# Tuning a minibinder against a DinB-like protein

The target was a DinB-like domain-containing protein from an Acidobacteriota bacterium, and the starting design was a 77-residue minibinder.

Target sequence: MEAACSLERLPGIGLLEQTPMILEKLLLAVPPEMLEWKPSTERWSVSEVLGHLAETEETFRERTRRMIEEDLPFLESYDQNASHAAGNYSGRPAREQLKRFCHKRDRALAWLRYLPAGVATRTGRHAELGQITVGELMNEWAFHDLGHIRQIAELYRARAFYPEMGAFQRYYTVRP

Starting design: GLDRFKSPEDFYDKLSDGIYENLEDVSEYRRLSRAAERIVREEWAGSEEDILEALRDFGEDRFGDDLYDALRDYLER

Backbone model:
């Protein structure tokens, strides 16, 4: 069973490798004050989205590790609202949150790079979803990245550009 | 030496933590940390000092003796 891992990569790896650079470039594209703007007290700023990404990295990595190393481990539901309320997203600059995220992501990638291909079929039991595979989790990981990249893009659209579009505003709806 | 670490990944984790603690700028941190990952992967057969020297060579003027000493000290914790 040696050839499959060395010839095929785990699902999602291609995007996971790129997310740090995408986020770094996005942060360079707007003035720093944009990164702390919140649409409302209940909605996240760019800095808070980055903090969430940094926080969830350990969950994804630990679930992946347990599914590979343990036999059908039990995986508890993740509650991002409780994590945000308990975590330190607020009050940290966006570049600090990005550094935290990049650190965790680059370490995860170094680890993932050495995993054999067969691990994609390893399973765990999710509290709400039943049995899941590592392959499905890896796809969720990449999907989650893109969801938050889209969220950051919508913050930019709503705050940086839409207010200055004049008559063009009538063509669009923004939902930050 | 390197024999106190279970794997290249284990050593890289510790080295990257040291880089993280000693560089505030995210772009400089990431540039050096990614180079560290490559150097550890490619030079694992060498010594801890060989890896640190290769990393210092990569960093050129931006990697001074203070950083070298800080990383060496960090790795010995």
């Amino acid at each position: 069973m040696e050839a499959a891992c060395s010839l095929e990569r785990l699902p999602g790896i291609g995007l996971l490798e790129q997310t740090p650079m995408i986020l770094e470039k996005l942060l360079l594209a707007v003035p720093p004050e944009m990164l702390e703007w919140k649409p409302s007290t209940e909605r996240w700023s760019v800095s808070e989205v980055l903090g969430h990404l940094a926080e969830t990295e350990e969950t994804f990595r630990e679930r992946t590790r347990r599914m590979i190393e343990e036999d059908l481990p039990f995986l508890e539901s993740y509650d991002q609202n409780a994590s945000h309320a308990a975590g330190n997203y607020s009050g940290r600059p966006a570049r600090e949150q990005l550094k935290r995220f990049c650190h965790k992501r680059d370490r995860a990638l170094a680890w993932l790079r050495y995993l054999p291909a067969g691990v994609a079929t390893r399973t765990g039991r999710h509290a709400e979803l039943g049995q899941i595979t590592v392959g499905e989790l890896m796809n969720e990981w990449a999907f989650h990245d893109l969801g938050h990249i889209r969220q950051i893009a919508e913050l930019y659209r709503a705050r940086a550009f839409y207010p200055e579009m004049g008559a063009f505003q009538r063509y669009y709806t923004v939902r930050p | 030496g390197l024999d106190r670490f279970k794997s290249p990944e284990d050593f890289y984790d510790k080295l990257s933590d040291g880089i993280y603690e000693n560089l505030e700028d995210v772009s400089e941190y990431r540039r050096l940390s990614r180079a560290a990952e490559r150097i550890v992967r490619e030079e694992w057969a060498g010594s801890e000092e060989d890896i640190l020297e290769a990393l210092r060579d990569f960093g050129e003027d931006r990697f001074g003796d203070d950083l070298y000493d800080a990383l060496r000290d960090y790795l010995e914790r």

The binder laid its first two helices and their connecting loop against a helical face of the target. On helix 1, Asp17 reached the target's His103 and Arg107, while Tyr20 rested against the target's Lys99, Arg100 and His103. On helix 2, Val26 met the target's Leu98 and Lys99, Tyr29 met its Lys99 and His103, and Glu37 paired with its Arg113.

All structures here were computed rather than measured, and every verdict on binding is a prediction drawn from a modeled interface. Each mutant was compared with the template, meaning the best design up to that point. Substitutions always refer to binder residues.

## 1. Valine 26 to glutamate

Val26, on helix 2, nestled against the target's Leu98 and Lys99. Glutamate there was predicted to be strongly deleterious. The mutant could not be placed reliably on the target. Leucine and the stem of a lysine offer a greasy surface, so a carboxylate probably paid for shedding water without getting enough in return.

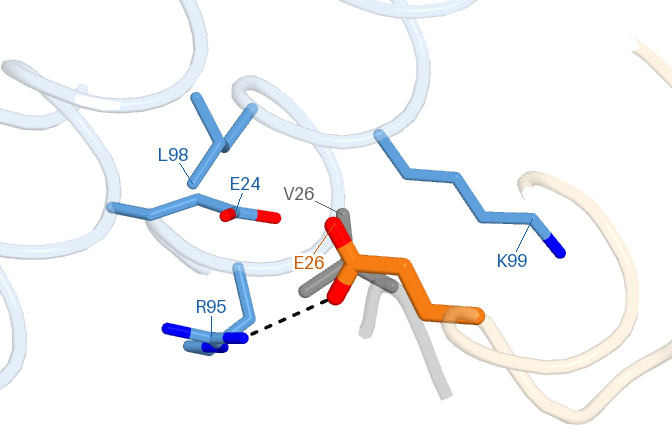
Valine 26 to glutamate near the target's Leu98 and Lys99, with the old side chain in gray, the new one in orange and target residues in blue. Dashes in these pictures mark polar contacts in a single prediction; only those that persist from model to model count as bonds in the text.

## 2. Tyrosine 12 to phenylalanine, serine 27 to arginine

Tyr12, on helix 1, leaned on the target's Arg107 and Ala110, and Ser27, on helix 2, hydrogen-bonded to the target's Glu24. The mutant ranked lower and had no dependable pose. Either the missing tyrosine hydroxyl or the bulk of arginine could have been responsible.

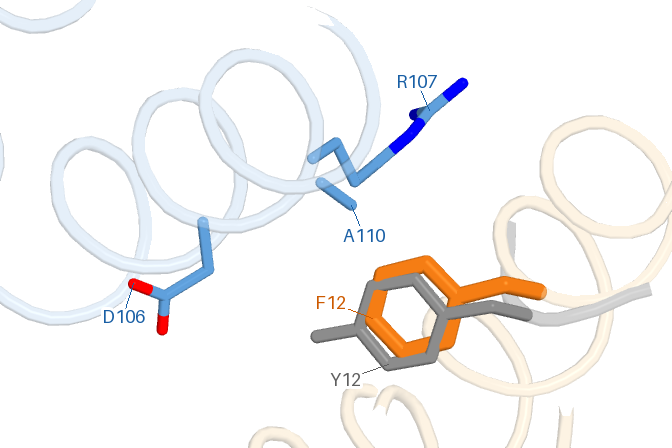
Tyrosine 12 to phenylalanine beside the target's Asp106, Arg107 and Ala110.

## 3. Arginine 41 to methionine

Arg41, on helix 2, lay against the target's Tyr114, near the like charge of the target's Arg113. The substitution was predicted to be neutral, and the template stayed. Methionine kept the tyrosine contact and removed the charge, which suggests that the repulsion had cost little.

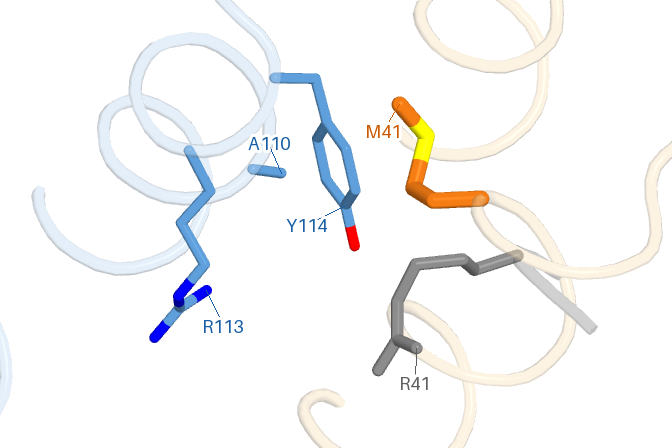
Arginine 41 to methionine near the target's Arg113 and Tyr114.

## 4. Serine 16 to alanine, glutamate 24 to proline

Ser16, on helix 1, grazed the target's His103 and Arg107, while the binder's Glu24, in the loop, brushed the target's Lys99. The calculation disfavored the pair and found no convincing placement. Proline restricts the backbone and may have distorted the loop, though its effect was not isolated.

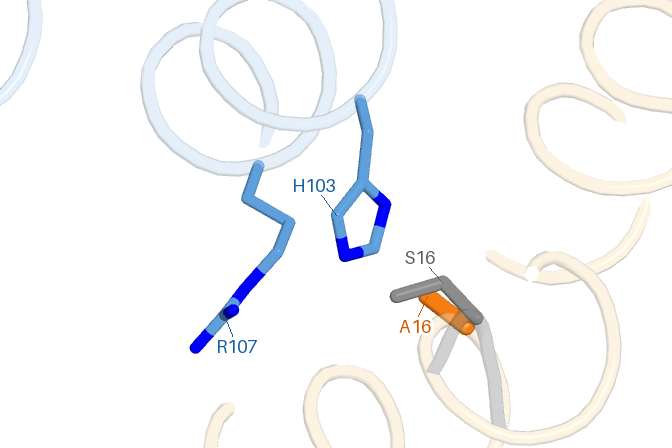
Serine 16 to alanine beside the target's His103 and Arg107.

## 5. Aspartate 13 to alanine, leucine 23 to isoleucine

Asp13, on helix 1, lay against the target's Arg107 and formed a salt bridge with it. Leu23, in the loop, made a backbone hydrogen bond to the target's Lys99. The mutant ranked higher and became the template.

Ala13 only skimmed Arg107, Ile23 kept the backbone bond, and the binder's Tyr29 gained contact with the target's Cys102. The salt bridge was apparently dispensable, perhaps because the binder's Asp17 already paired with that arginine. Neither substitution could be credited alone.

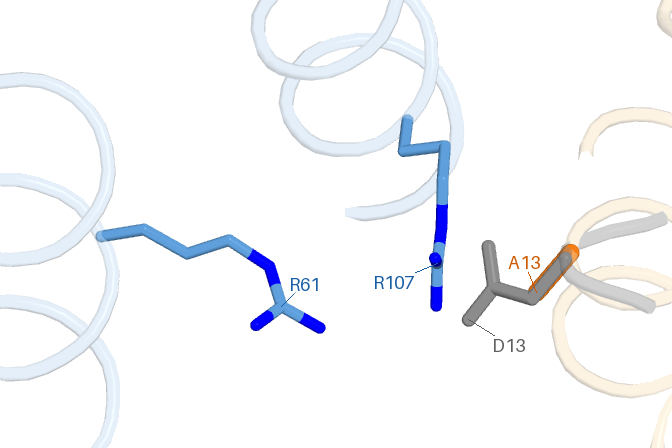
Aspartate 13 to alanine near the target's Arg61 and Arg107.

## 6. Arginine 30 to asparagine, arginine 34 to lysine

On helix 2, Arg30 rested on the target's Pro20 and Cys102, and Arg34 just reached the target's Asp106. The pair was predicted to be neutral and was not kept.

Asn30 held on to Cys102 and hydrogen-bonded to the target's Glu24, while Lys34 made no lasting contact. The binder's Tyr29 switched its hydrogen bond from the target's His103 to Asp106, and its Tyr12 and Glu37 lost some packing. Gains and losses seem to have canceled.

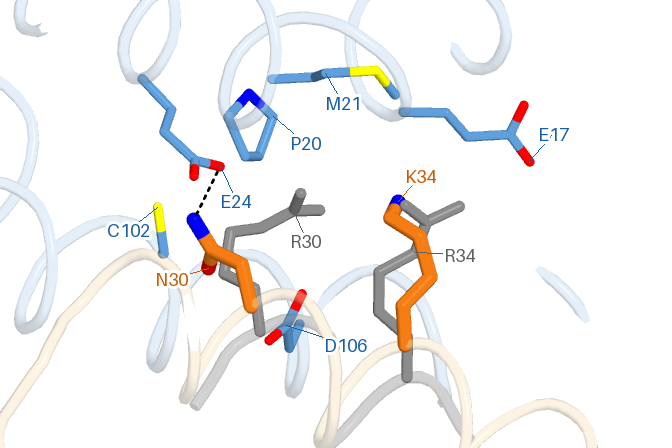
Arginine 30 to asparagine and arginine 34 to lysine, with the target's Pro20, Glu24, Cys102 and Asp106.

## 7. Alanine 13 to methionine, serine 16 to alanine

Both helix 1 residues lightly touched the target's Arg107, and Ser16 also grazed its His103. The calculation strongly favored this mutant, which became the template.

Met13 settled against Arg107, where its flexible, nonpolar side chain plausibly covered the arginine's hydrocarbon stem. Ala16 only brushed His103 but may have steadied the helix. Elsewhere, the binder's Ser27 gained a hydrogen bond to the target's Arg95, and its Tyr29 traded a bond to His103 for one to the target's Asp106. The binder's Glu9 and Tyr12 lost some packing. With Ala16 tolerated here, proline looked the likelier culprit in mutant 4.

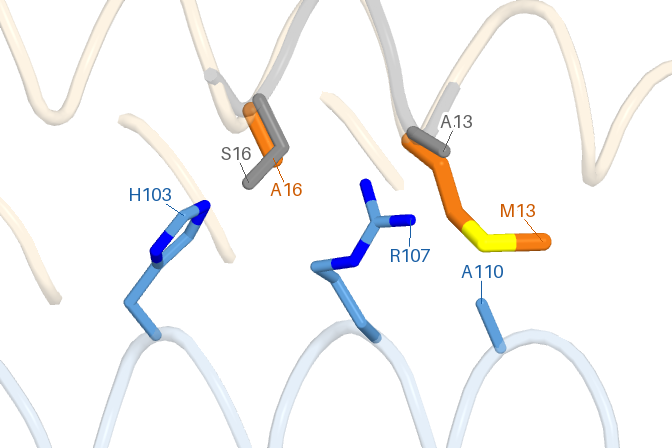
Alanine 13 to methionine and serine 16 to alanine, facing the target's His103, Arg107 and Ala110.

## 8. Valine 26 to methionine, serine 27 to arginine

Val26 now sat against the target's Arg95, Leu98 and Lys99, and Ser27 hydrogen-bonded to the target's Glu24 and Arg95. The mutant ranked far lower.

Met26 touched the target's Glu24 in place of Arg95, and Arg27 found no stable partner. Despite new polar contacts elsewhere, the binder lost the salt bridge from its Asp25 to Arg95 and some packing by its Tyr12 and Tyr29. The longer side chains probably fitted this corner poorly.

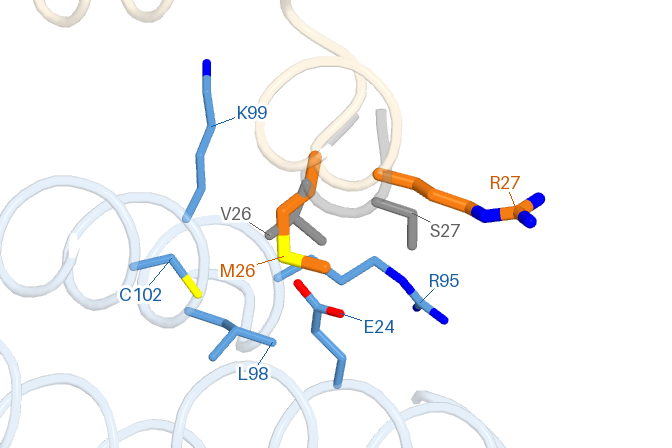
Valine 26 to methionine and serine 27 to arginine, near the target's Glu24, Arg95, Leu98 and Lys99.

## 9. Methionine 13 to aspartate, arginine 30 to aspartate

Met13 covered the target's Arg107, while Arg30 lay across the target's Pro20, Met21 and Cys102 and paired with its Glu24. The substitutions were predicted to be strongly deleterious, and no trustworthy pose emerged. Asp30 would put negative charge near that glutamate and Asp13 would give up methionine's nonpolar surface, so both may have contributed.

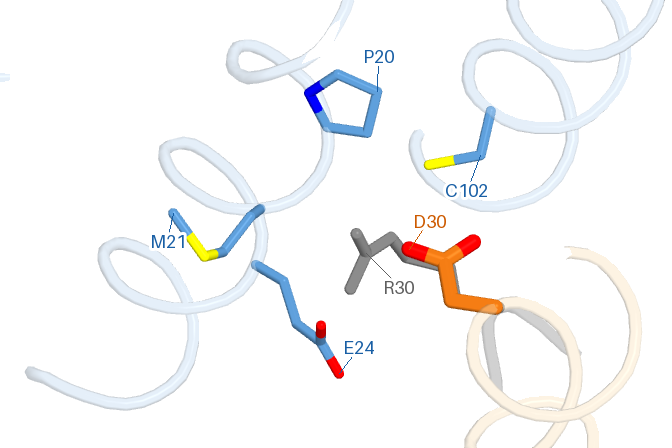
Arginine 30 to aspartate, laid onto the template's pose near the target's Pro20, Met21, Glu24 and Cys102.

## 10. Aspartate 17 to tryptophan, isoleucine 23 to leucine

Asp17 hydrogen-bonded to the target's His103 and formed a salt bridge with its Arg107. Ile23 bonded through its backbone to the target's Lys99. The calculation heavily disfavored the mutant and left its placement uncertain. Leucine had made the same backbone bond in the starting design, so suspicion fell mainly on tryptophan, which is bulky and cannot form a salt bridge.

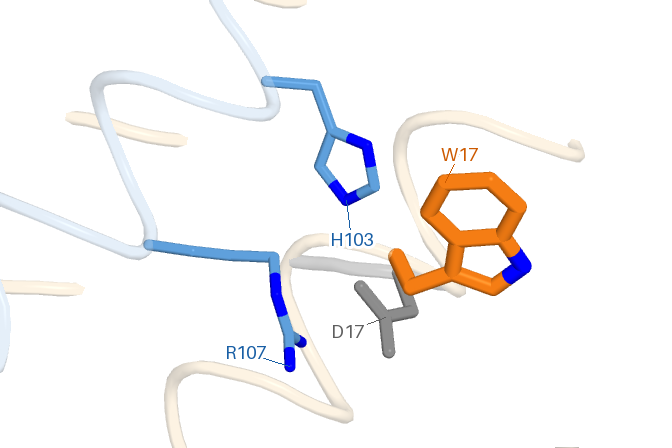
Aspartate 17 to tryptophan, overlaid on the template's pose beside the target's His103 and Arg107.

## 11. Aspartate 17 to leucine, serine 27 to aspartate

Asp17 linked the target's His103 and Arg107, and Ser27 linked the target's Glu24 and Arg95. This mutant ranked far below the template and lacked a reliable pose. Leucine matches aspartate's branching but not its charge, again hinting that position 17 needed the carboxylate. However, Asp27 may also have repelled the target's Glu24.

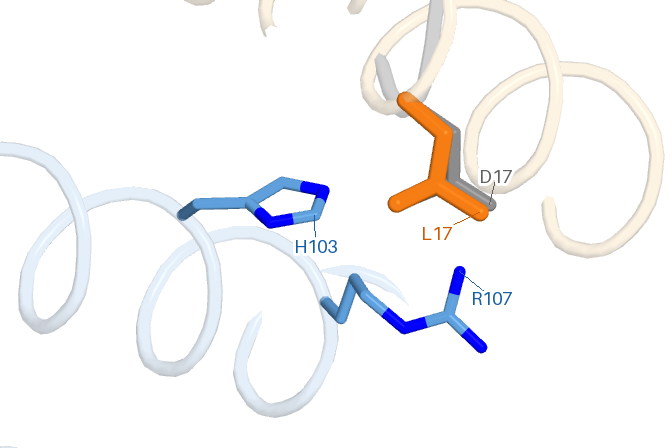
Aspartate 17 to leucine, placed on the template's pose beside the target's His103 and Arg107.

## 12. Glutamate 43 to histidine

Glu43, on helix 2, had no persistent contact with the target. Histidine was predicted to be beneficial and was carried into the template. His43 made no steady contact either, although the binder's Met13 gained a backbone hydrogen bond to the target's Arg107. The contacts did not explain how so distant a substitution helped.

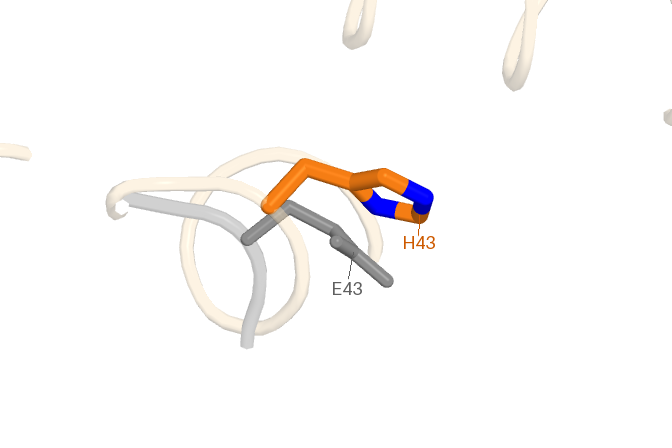
Glutamate 43 to histidine, with no target residue close enough to be drawn.

## 13. Tyrosine 12 to phenylalanine, tyrosine 29 to asparagine

Tyr12 rested on the target's Asp106 and Ala110. Tyr29 spanned the target's Lys99, Cys102 and His103 and hydrogen-bonded to Asp106. The pair was strongly disfavored by the calculation.

Phe12 retained only Ala110, and Asn29 only Lys99. The binder's Asp25 and Val26 also lost the target's Arg95, among other shifts. Asparagine was probably too small to replace a ring at the center of the interface, though Phe12 may have shared the blame.

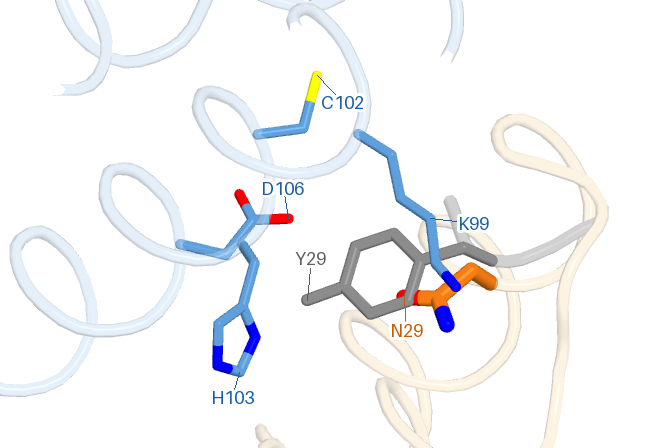
Tyrosine 29 to asparagine among the target's Lys99, Cys102, His103 and Asp106.

## 14. Methionine 13 to alanine, glutamate 24 to aspartate

Met13 lay against the target's Arg107 and bonded to it through the backbone, while the binder's Glu24 brushed the target's Lys99. The mutant ranked lower.

Ala13 hardly reached Arg107, whereas Asp24 kept its light touch on Lys99. The binder's Ser27 lost its bond to the target's Arg95, and its Tyr29 shifted its bond from the target's Asp106 back to His103. Losing methionine's packing seemed the likelier cause.

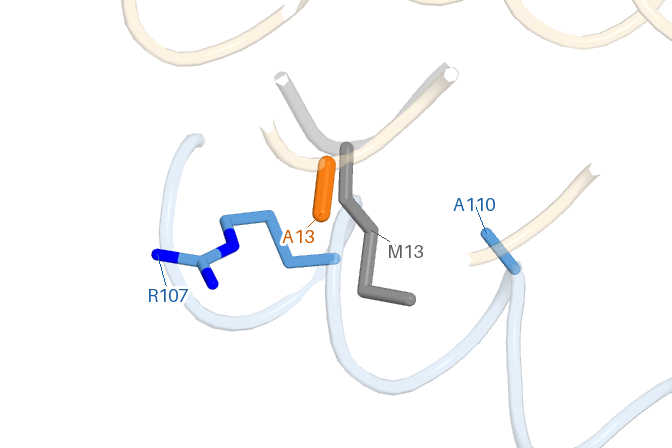
Methionine 13 to alanine near the target's Arg107 and Ala110.

## 15. Tyrosine 20 to arginine, serine 27 to arginine

Tyr20 lay over the target's Lys99, Arg100 and His103, with a backbone hydrogen bond to Lys99. Ser27 bridged the target's Glu24 and Arg95. The substitutions were predicted to be severely deleterious, with no credible pose. Arg20 would bring positive charge to an already basic patch, but Arg27 had appeared in other lower-ranking mutants, so the cause remained ambiguous.

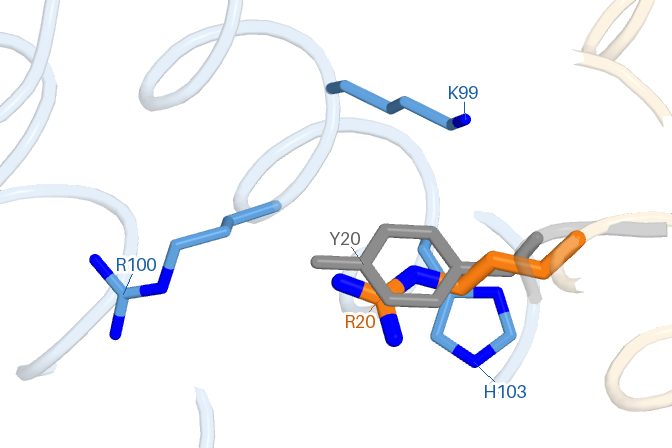
Tyrosine 20 to arginine beside the target's Lys99, Arg100 and His103.

## 16. Valine 26 to leucine, glutamate 37 to aspartate

Val26 touched the target's Arg95, Leu98 and Lys99, and Glu37 formed a salt bridge with the target's Arg113. The calculation disfavored the mutant.

Both new residues kept those partners, but their neighbors shifted. The binder's Ser27, Tyr29 and Arg30 lost the target's Glu24, Cys102 and Pro20, respectively, while Arg30 gained a salt bridge with the target's Asp106. A larger leucine or a shorter aspartate may have nudged helix 2 out of position.

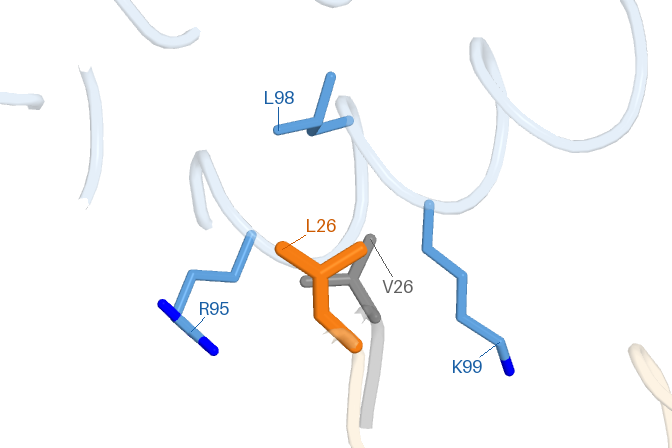
Valine 26 to leucine against the target's Arg95, Leu98 and Lys99.

## 17. Glutamate 24 to aspartate

The binder's Glu24 made only glancing contact with the target's Lys99. Aspartate was predicted to be neutral, and the template was retained. Asp24 kept the same charge and the same faint contact. This result pointed to the loss of Met13 as the reason mutant 14 had ranked lower.

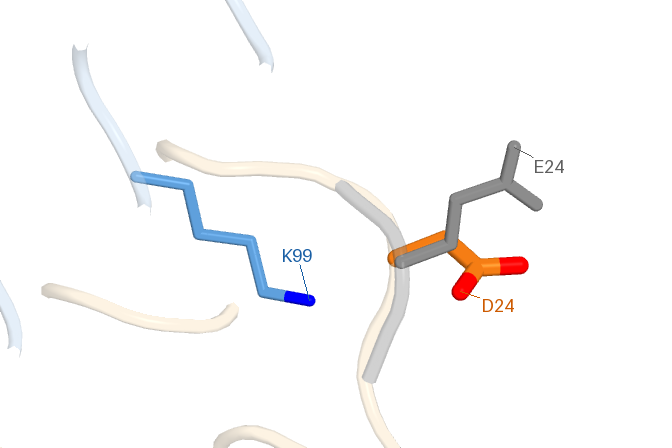
Glutamate 24 to aspartate near the target's Lys99.

## The final design

The best design was mutant 12, which carried Met13, Ala16, Ile23 and His43. It ranked far higher than the starting design, and its interface was predicted with confidence.

Final sequence: GLDRFKSPEDFYMKLADGIYENIEDVSEYRRLSRAAERIVREHWAGSEEDILEALRDFGEDRFGDDLYDALRDYLER

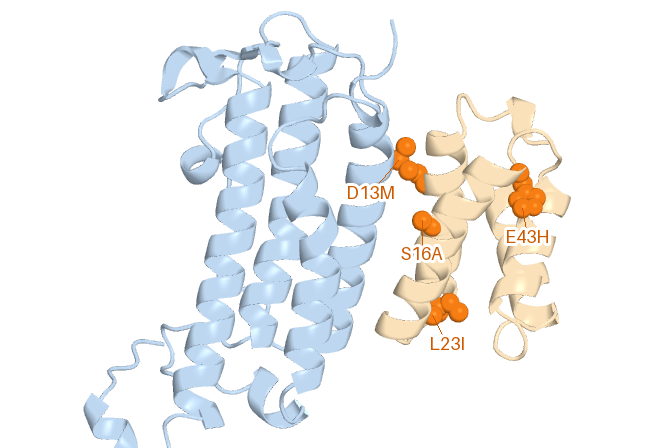
The final complex, with the target in pale blue, the binder in pale orange and the side chains that differ from the start as orange spheres.

## What this target wants from a binder

The predictions favored nonpolar packing along the target's long basic side chains, backed by well-placed polar contacts. On helix 1, that meant methionine at 13 against the target's Arg107, aspartate at 17 for its His103 and Arg107, and tyrosine at 20 over its Lys99 and Arg100. On helix 2, it meant a compact valine at 26 against the target's Leu98, a small serine at 27 between its Glu24 and Arg95, and tyrosine at 29 across its Cys102 and His103. Toward the edges, the binder's Asp25 and Glu37 paired with the target's Arg95 and Arg113.

The clearest thing to avoid was glutamate at binder position 26. The calculation also disfavored mutants with larger residues at 26, arginine at 20 or 27, hydrophobic residues at 17, asparagine at 29, aspartate at 30, phenylalanine at 12 or proline at 24, although each came with a second substitution. Aspartate at 24 and methionine at 41 were tolerated, and histidine at 43 was favored for reasons the contacts did not reveal.